The target is ureidoglycolate hydrolase from Hyphomicrobiales.

Target sequence: MQTLSPKRLTPSVFSPFGEVLSFDPERSRLVNDGRALRFDTDTRFDHASRDGEPVLAVYRACGGPLPMRLVTFERHPLSSQTFVALSAERFLIVVAPEDRAGLPDLERAEAFVGHRGEGVNYARNLWHAPIAAIGADGDFLMFMWESGSPEDCIFHHLHEPLVVGSIQPSAE

Starting minibinder sequence: MTDEETAELLALLLAAAAVNALPEDEGVIETRARIYDPDGNETADKVSPVRYRKSPGRITLELER

Folding the sequences together gives this model.
Amino acid sequence: MQTLSPKRLTPSVFSPFGEVLSFDPERSRLVNDGRALRFDTDTRFDHASRDGEPVLAVYRACGGPLPMRLVTFERHPLSSQTFVALSAERFLIVVAPEDRAGLPDLERAEAFVGHRGEGVNYARNLWHAPIAAIGADGDFLMFMWESGSPEDCIFHHLHEPLVVGSIQPSAE
Amino acid sequence: MTDEETAELLALLLAAAAVNALPEDEGVIETRARIYDPDGNETADKVSPVRYRKSPGRITLELER
């Protein structure tokens, strides 16, 4: 059994897995004669299916305390997947690279805590656990392309749970 | 839907993320959405303005022409 210590979700620590949607007003600029505020992001929305349709949906995630026990990973070979927290004050992201067999490499799994108004764009084909709210239930916007085929979502059920431990105050 | 039309839809998602970082209850945000195909080619790169309004329990987002 493996226990992860979650980190604060930041672009640098998340960069192997995708991009963080975190809009810092200090990095914005006024445009259109002062009528609009411009944010430039490096998010790379990606799809691999010519037949895929864009889907923008609300995902209502159950909340719960840390520690959490995770038993499922999933990946989307045909699309990147975006989540933006709408009402979840804190949320848990858990991701893993592939091992040699193409399964989630739990020894290199990482956990992150994000906050309301933040989000992630998972790189195409990234193994990730279902997004979870920390504490109360929470809503997320979700975006991805869906082809309608079984290839849209590949699951892996863990033999033993992966445990994500409590947040340290500095990671809040 | 074309990738260009999808980039406009993504502007709404990106604006939803940005609005929580802003103190104002209304305004216009411009965001940039870039979409890539299976070969890694950029198929859309669009800046889209979104008007927002915040009230208790509600965020309204509207694409501007």
């Amino acid at each position: 059994m493996q226990t992860l210590s979650p980190k604060r979700l930041t672009p640098s620590v998340f960069s192997p897995f995708g991009e963080v949607l975190s809009f810092d007003p200090e990095r914005s600029r006024l445009v259109n004669d002062g009528r609009a505020l411009r944010f430039d992001t490096d998010t790379r929305f990606d799809h691999a299916s010519r037949d895929g349709e864009p889907v923008l949906a609300v995902y209502r995630a159950c909340g719960g305390p840390l520690p959490m026990r995770l038993v499922t990973f999933e990946r989307h070979p045909l699309s990147s997947q975006t989540f933006v927290a709408l009402s979840a004050e804190r949320f848990l992201i858990v991701v893993a690279p592939e091992d040699r067999a193409g399964l989630p490499d739990l020894e290199r799994a990482e956990a992150f805590v994000g906050h309301r108004g933040e989000g992630v764009n998972y790189a195409r084909n990234l193994w990730h656990a279902p997004i979870a709210a920390i504490g109360a239930d929470g809503d997320f916007l979700m975006f991805m392309w869906e082809s309608g085929s079984p290839e849209d979502c590949i699951f892996h059920h863990l033999h033993e749970p992966l445990v994500v431990g409590s947040i340290q105050p500095s990671a809040e | 839907m074309t990738d260009e039309e999808t980039a406009e839809l993504l502007a709404l998602l990106l604006a939803a993320a940005a609005v929580n970082a802003l103190p104002e209850d209304e305004g216009v945000i411009e965001t940039r959405a870039r979409i890539y195909d299976p070969d890694g080619n950029e198929t859309a790169d669009k800046v889209s303005p979104v008007r927002y309004r915040k009230s208790p329990g509600r965020i309204t987002l509207e694409l501007e022409r």

All structures and binding outcomes here are computed predictions, with no measurements behind them.

## Candidate 1: L10S and Y36N

The binder's helical Leu10 lay against target Phe45 and Phe143, while its strand residue Tyr36 hydrogen-bonded to target Arg44 and paired backbones with Phe45 and His47. With L10S and Y36N, the predicted complex stayed about as stable, and the starting design remained the current lead. Ser10 lost Phe143, but Asn36 kept the hydrogen bonds, and new contacts from neighboring binder residues may have compensated.

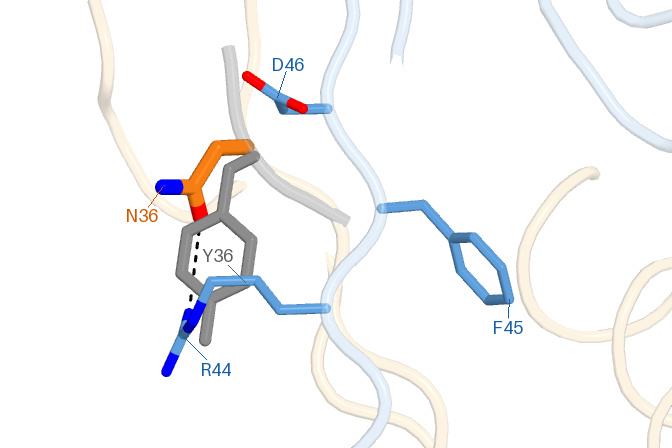
Y36N beside target Arg44, Phe45 and Asp46, with the old side chain gray, the new one orange and target residues blue. In every panel, a dashed line is a polar contact in that particular model; the text follows the consensus of the predictions, so the two can differ.

## Candidate 2: T6I

Thr6, early in the binder's helix, rested on target Pro54, Phe143 and Trp145. Relative to the current lead, T6I seemed to disfavor complex formation in the prediction. Isoleucine kept those partners, but binder Met1 left Pro54 and Asp3 lost its hydrogen bond to target His47. The extra bulk may have displaced the helix tip.

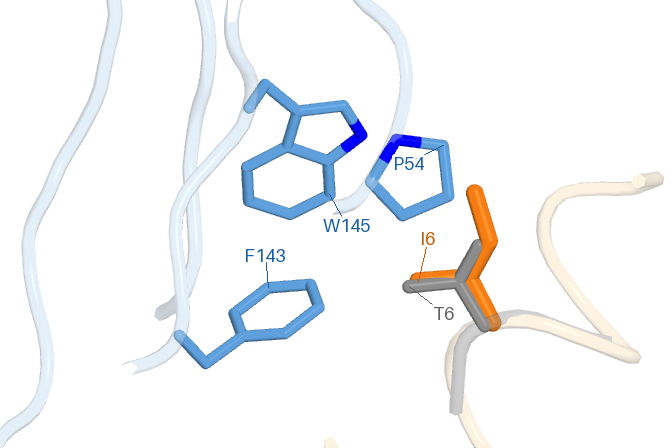
T6I among target Pro54, Phe143 and Trp145.

## Candidate 3: L13A and L14Y

In mid-helix, binder Leu13 covered target Leu56, Thr82, Val84 and Phe143, while Leu14 met target Phe23. For the binder carrying L13A and L14Y, predicted association was strongly disfavored relative to the current lead. Ala13 reached only target Leu56 and Leu141, whereas Tyr14 added Leu21 and Phe45. An underfilled hydrophobic patch is a plausible cause, though crowding by tyrosine could also contribute.

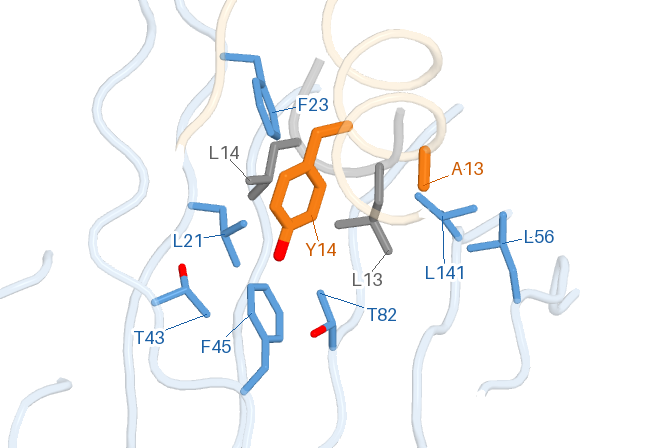
L13A and L14Y near target Leu21, Phe23, Phe45, Leu56, Thr82 and Leu141.

## Candidate 4: A18R

Ala18, late in the binder's helix, touched target Phe23 and Phe39. Checked in silico, A18R looked like a wash and was not kept. Arginine retained Phe39, while Phe23 lost helix contacts and met binder Leu22 instead. Its flexible stem could presumably supply some packing while keeping the charge exposed.

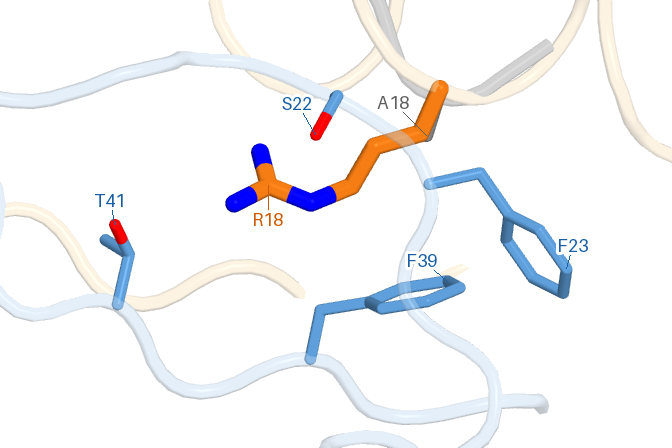
A18R beside target Ser22, Phe23, Phe39 and Thr41.

## Candidate 5: L14A and G57D

Binder Leu14 leaned on target Phe23, while Gly57 sat in a binder loop without a lasting target contact. Together, L14A and G57D appeared severely detrimental to predicted binding. Ala14 merely grazed target Phe39, binder Ala17 lost target Phe23, and Asp57 found no partner. Lost hydrophobic packing seems the likelier explanation, although replacing glycine could strain the loop.

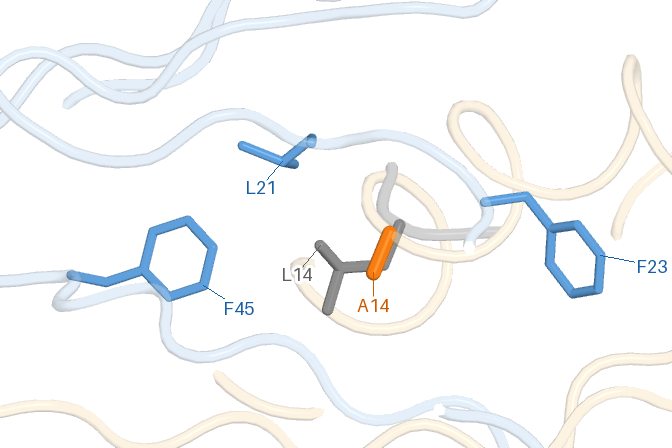
L14A near target Leu21, Phe23 and Phe45.

## Candidate 6: L14F and L22Y

These swaps put aromatic rings at binder Leu14, against target Phe23, and at binder Leu22, a loop residue against target Leu37. Carrying both, the binder was greatly impaired in predicted binding compared with the current lead. The complex could not be modelled reliably, so no contacts were available to explain the loss.

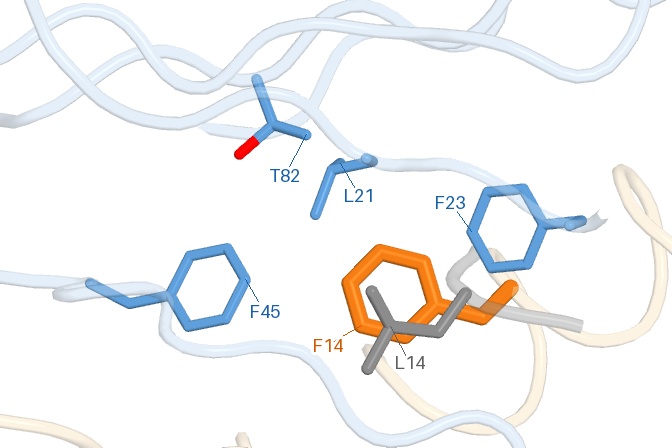
L14F with target Leu21, Phe23, Phe45 and Thr82.

## Candidate 7: A16D

Ala16 on the binder's helix only brushed target Leu86 and Leu141. Owing to A16D, the modelled complex weakened. The contacts were unchanged, so the cost probably came from holding a carboxylate beside leucines, which cannot replace the water it prefers.

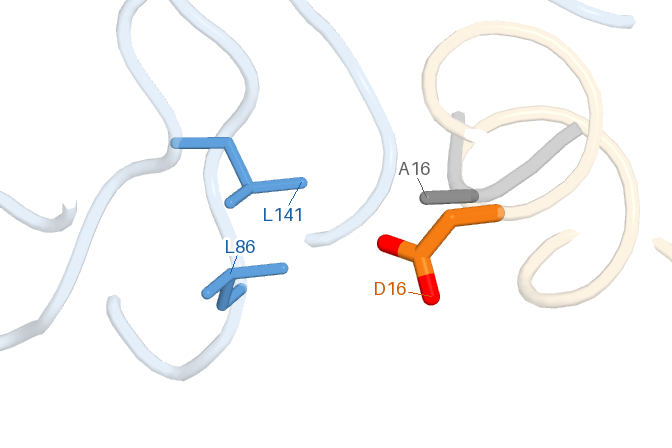
A16D beside target Leu86 and Leu141.

## Candidate 8: L9A

The binder's helical Leu9 contacted target Leu56. Relative to the current lead, L9A seemed to leave predicted complex formation essentially unaffected, and leucine was retained. Alanine made no steady contact, suggesting that this packing was dispensable, perhaps because binder Leu13 also covered Leu56.

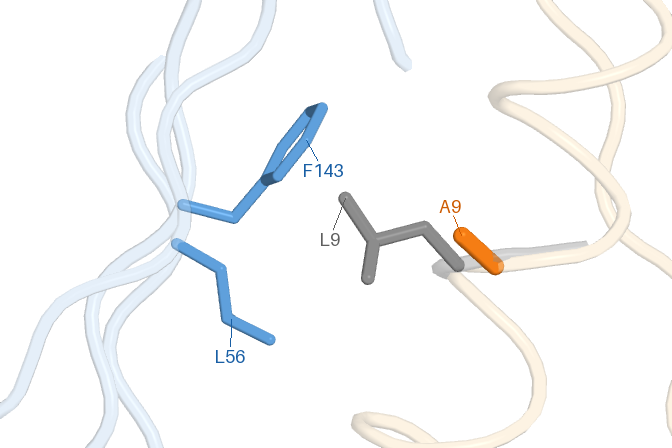
L9A near target Leu56 and Phe143.

## Candidate 9: V47Q

Val47, on the binder's second strand, lay against target Arg38. With V47Q, computed association was disfavored relative to the current lead. Glutamine hydrogen-bonded to Arg38, but binder Glu30 lost its salt bridge to that arginine, and some helix packing disappeared. The new bond may have displaced a more valuable interaction.

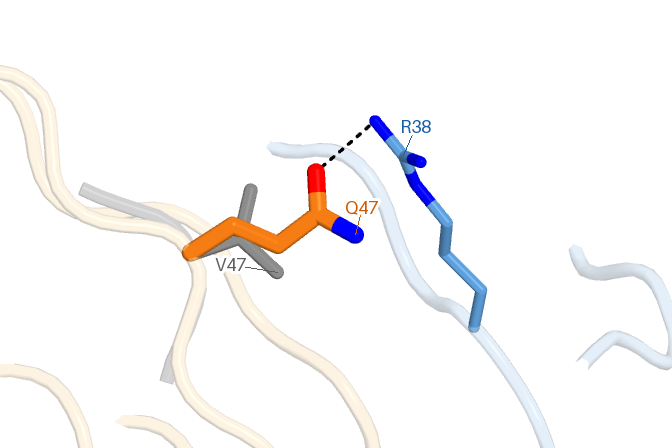
V47Q beside target Arg38.

## Candidate 10: T6I and R34H

Binder Thr6 sat against target Pro54, Phe143 and Trp145. On the binder's first strand, Arg34 hydrogen-bonded to the backbone of target Thr41 and paired backbones with Phe45. In silico, T6I with R34H looked like a major downgrade. His34 kept the pairing but lost Thr41, and Ile6 lost Phe143. Since T6I alone had cost less, the shorter histidine probably added to the damage.

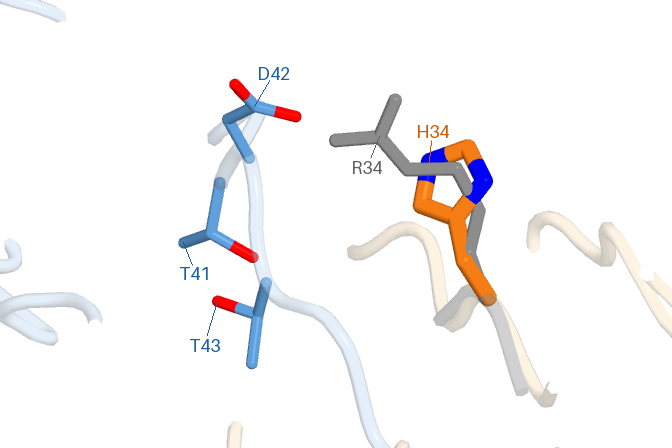
R34H near target Thr41, Asp42 and Thr43.

## Candidate 11: E30N

Glu30, on the binder's first strand, paired backbones with target Leu37 and Phe39, touched Val31 and Ala36, and formed a salt bridge with Arg38. E30N appeared detrimental to modelled binding. Asparagine preserved the backbone bonds and still touched Arg38, but lost the salt bridge and the other packing. Both charge and reach probably mattered.

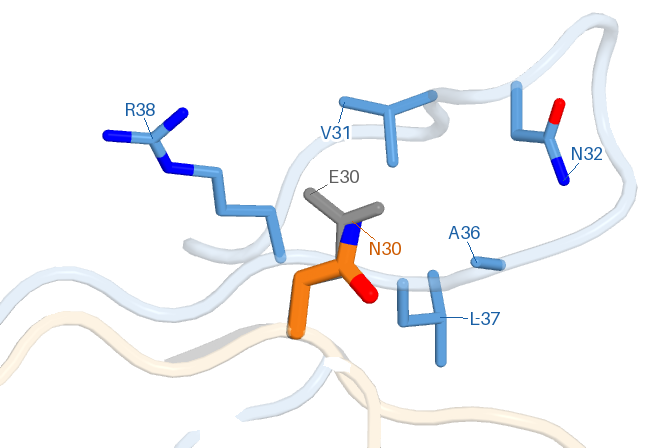
E30N among target Val31, Ala36, Leu37 and Arg38.

## Candidate 12: L10W and Y36Q

Binder Leu10 contacted target Phe45 and Phe143, and binder Tyr36 lay along target Arg44 and hydrogen-bonded to it. Carrying L10W and Y36Q, the binder was predicted to bind less well than the current lead. Tryptophan gained no partners, and glutamine kept only the backbone bonds. Losing Arg44, which Asn36 had retained, may explain the difference, as may the bulky indole.

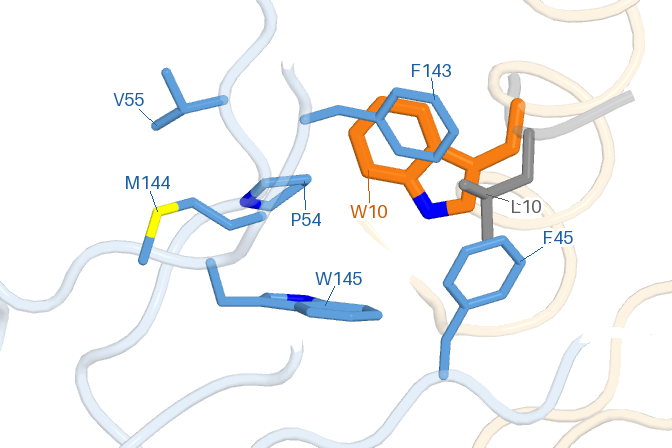
L10W near target Phe45, Pro54, Phe143 and Trp145.

## Candidate 13: L14V and A18V

Binder Leu14 and Ala18 shared target Phe23, with Ala18 also touching Phe39. Owing to L14V and A18V, the predicted complex weakened sharply. Val14 shifted to target Phe39, Thr41 and Phe45, while Val18 kept alanine's partners. The contacts offer little explanation, but β-branched residues on successive turns may have strained the helix.

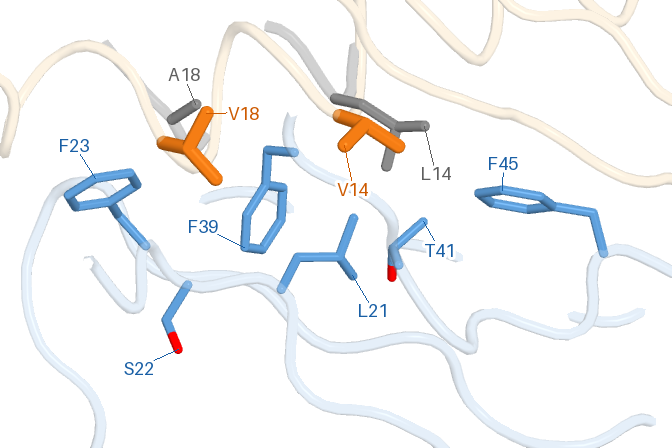
L14V and A18V near target Phe23, Phe39, Thr41 and Phe45.

## Candidate 14: A17L

Ala17 on the binder's helix faced target Phe23 and Val84. Relative to the current lead, A17L seemed to favor complex formation in the model, and it was carried forward. Leucine kept Val84 and exchanged Phe23 for target Leu21, Ser22 and Phe39, while binder Arg32 gained a backbone hydrogen bond to target Asp40. The longer side chain probably filled hydrophobic space that alanine had left open.

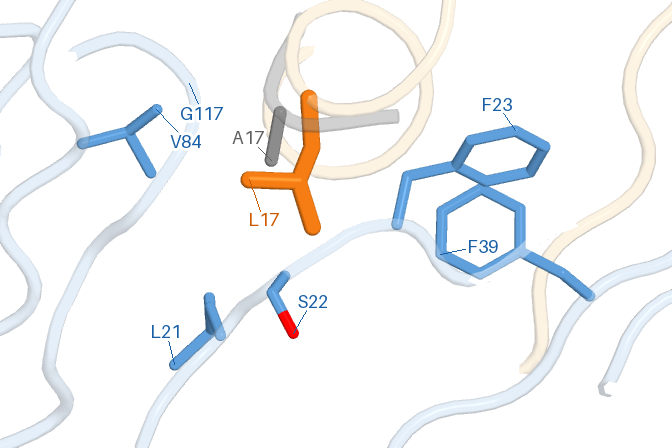
A17L among target Leu21, Ser22, Phe23, Phe39 and Val84.

## Candidate 15: A18G

Next to the new Leu17, binder Ala18 occupied the spot by target Phe23 and Phe39. For the binder carrying A18G, predicted association fell far below that of the current lead. Glycine hardly reached Phe23, and binder Thr6, Leu9 and Leu13 all lost packing. Removing the methyl group likely cost both local contact and helix stability.

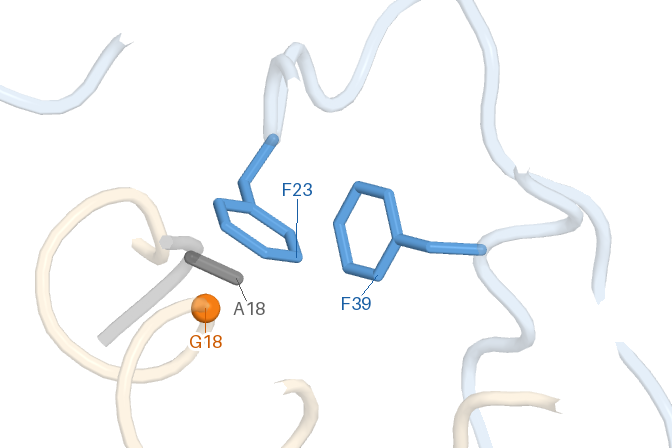
A18G beside target Phe23 and Phe39.

## Candidate 16: E30R and R32N

In the current lead, binder Glu30 touched target Ala36 and Arg38, while binder Arg32 lay near that same arginine and bonded through its backbone to target Asp40. Checked computationally, E30R with R32N looked like a large downgrade. Arg30 kept glutamate's contacts and Asn32 hydrogen-bonded to target Thr41, but binder Leu13 lost target Thr82 and Val84. A positive charge directly against Arg38 is the likely culprit, though neither swap was tested alone.

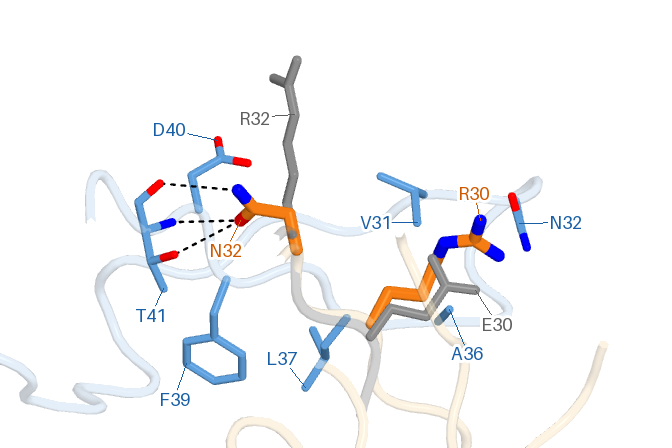
E30R and R32N along target Ala36, Leu37, Phe39, Asp40 and Thr41.

## Candidate 17: N20V and P49R

Asn20, near the end of the binder's helix, only skimmed target Arg116, and Pro49 on its second strand had no steady partner. Together, N20V and P49R appeared beneficial to predicted binding, and both joined A17L in the current lead. Val20 settled against target Leu86, Arg116 and Gly117, while Arg49 reached target Asn32. Either or both may have helped by extending the interface.

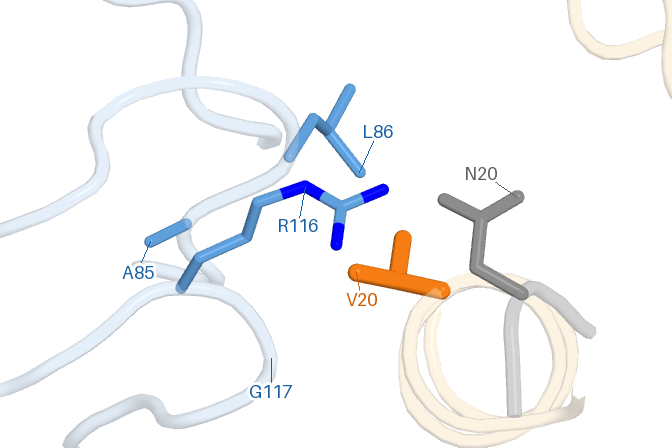
N20V beside target Ala85, Leu86, Arg116 and Gly117.

## Candidate 18: L9F and D37Y

Binder Leu9 now touched target Pro54 and Leu56, while Asp37, in a binder loop, lightly contacted target His47 and Arg50. Carrying L9F and D37Y, the binder was heavily impaired in computed binding relative to the current lead. Tyr37 rested on His47, but Phe9 and binder Thr6 lacked the Pro54 contact, and binder Leu13 lost Leu56. The phenyl ring may have wedged the helix away, although the tyrosine could share the blame.

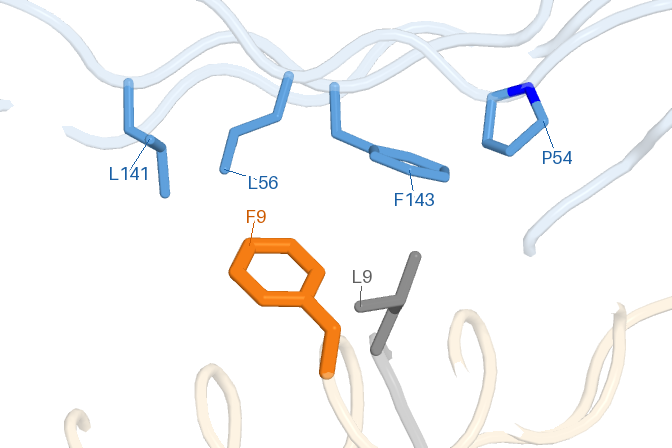
L9F near target Pro54, Leu56, Leu141 and Phe143.

## Candidate 19: T6V and P38G

Binder Thr6 still met target Pro54, Phe143 and Trp145, and the binder's loop residue Pro38 lay along target His47 through Arg50. Owing to T6V and P38G, the modelled complex weakened. Valine kept threonine's partners, while glycine traded proline's packing for backbone hydrogen bonds with target Asp46, His47 and Arg124. A looser loop could explain this, as could losing the threonine hydroxyl, which T6I also removed.

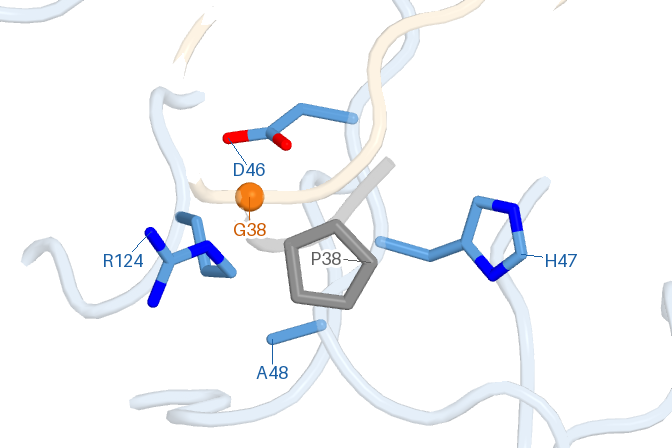
P38G near target Asp46, His47, Ala48 and Arg124, with the old binder laid onto the new pose.

## The resulting design

The best design was candidate 17, carrying A17L, N20V and P49R. It was predicted to bind far better than the start, with a confidently modelled interface.

Final sequence: MTDEETAELLALLLAALAVVALPEDEGVIETRARIYDPDGNETADKVSRVRYRKSPGRITLELER

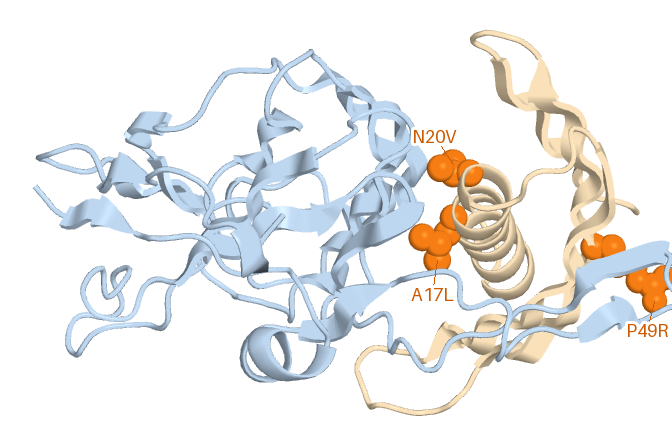
The final complex, with the target pale blue, the binder pale orange and side chains that differ from the start as orange spheres.

## What this target wants

The predictions favor a helix presenting aliphatic side chains to the target's hydrophobic sheet. Binder Leu13 covers target Leu56, Thr82 and Val84, and binder Leu17, the only gain isolated by a single swap, reaches target Leu21 and Phe39. Threonine is preferred at binder position 6, and leucine is safest at 14, though its replacements always came with another swap. Position 18 accepts alanine or arginine but disfavors glycine. Positions 9 and 10 tolerated smaller residues, whereas candidates with aromatic rings there fared worse.

Beside the helix, the predictions favor a binder strand paired with the backbone of target Leu37 and Phe39, with acidic Glu30 and nonpolar Val47 meeting target Arg38. Binder Arg34 and Pro38 seem worth keeping, as does a residue at 36 that engages target Arg44. Binder Val20 and Arg49 are favored as a pair at the edges.

The models argue against a negative charge at binder position 16, a positive one at 30, and swaps that gain hydrogen bonds at the expense of existing packing or the salt bridge to target Arg38.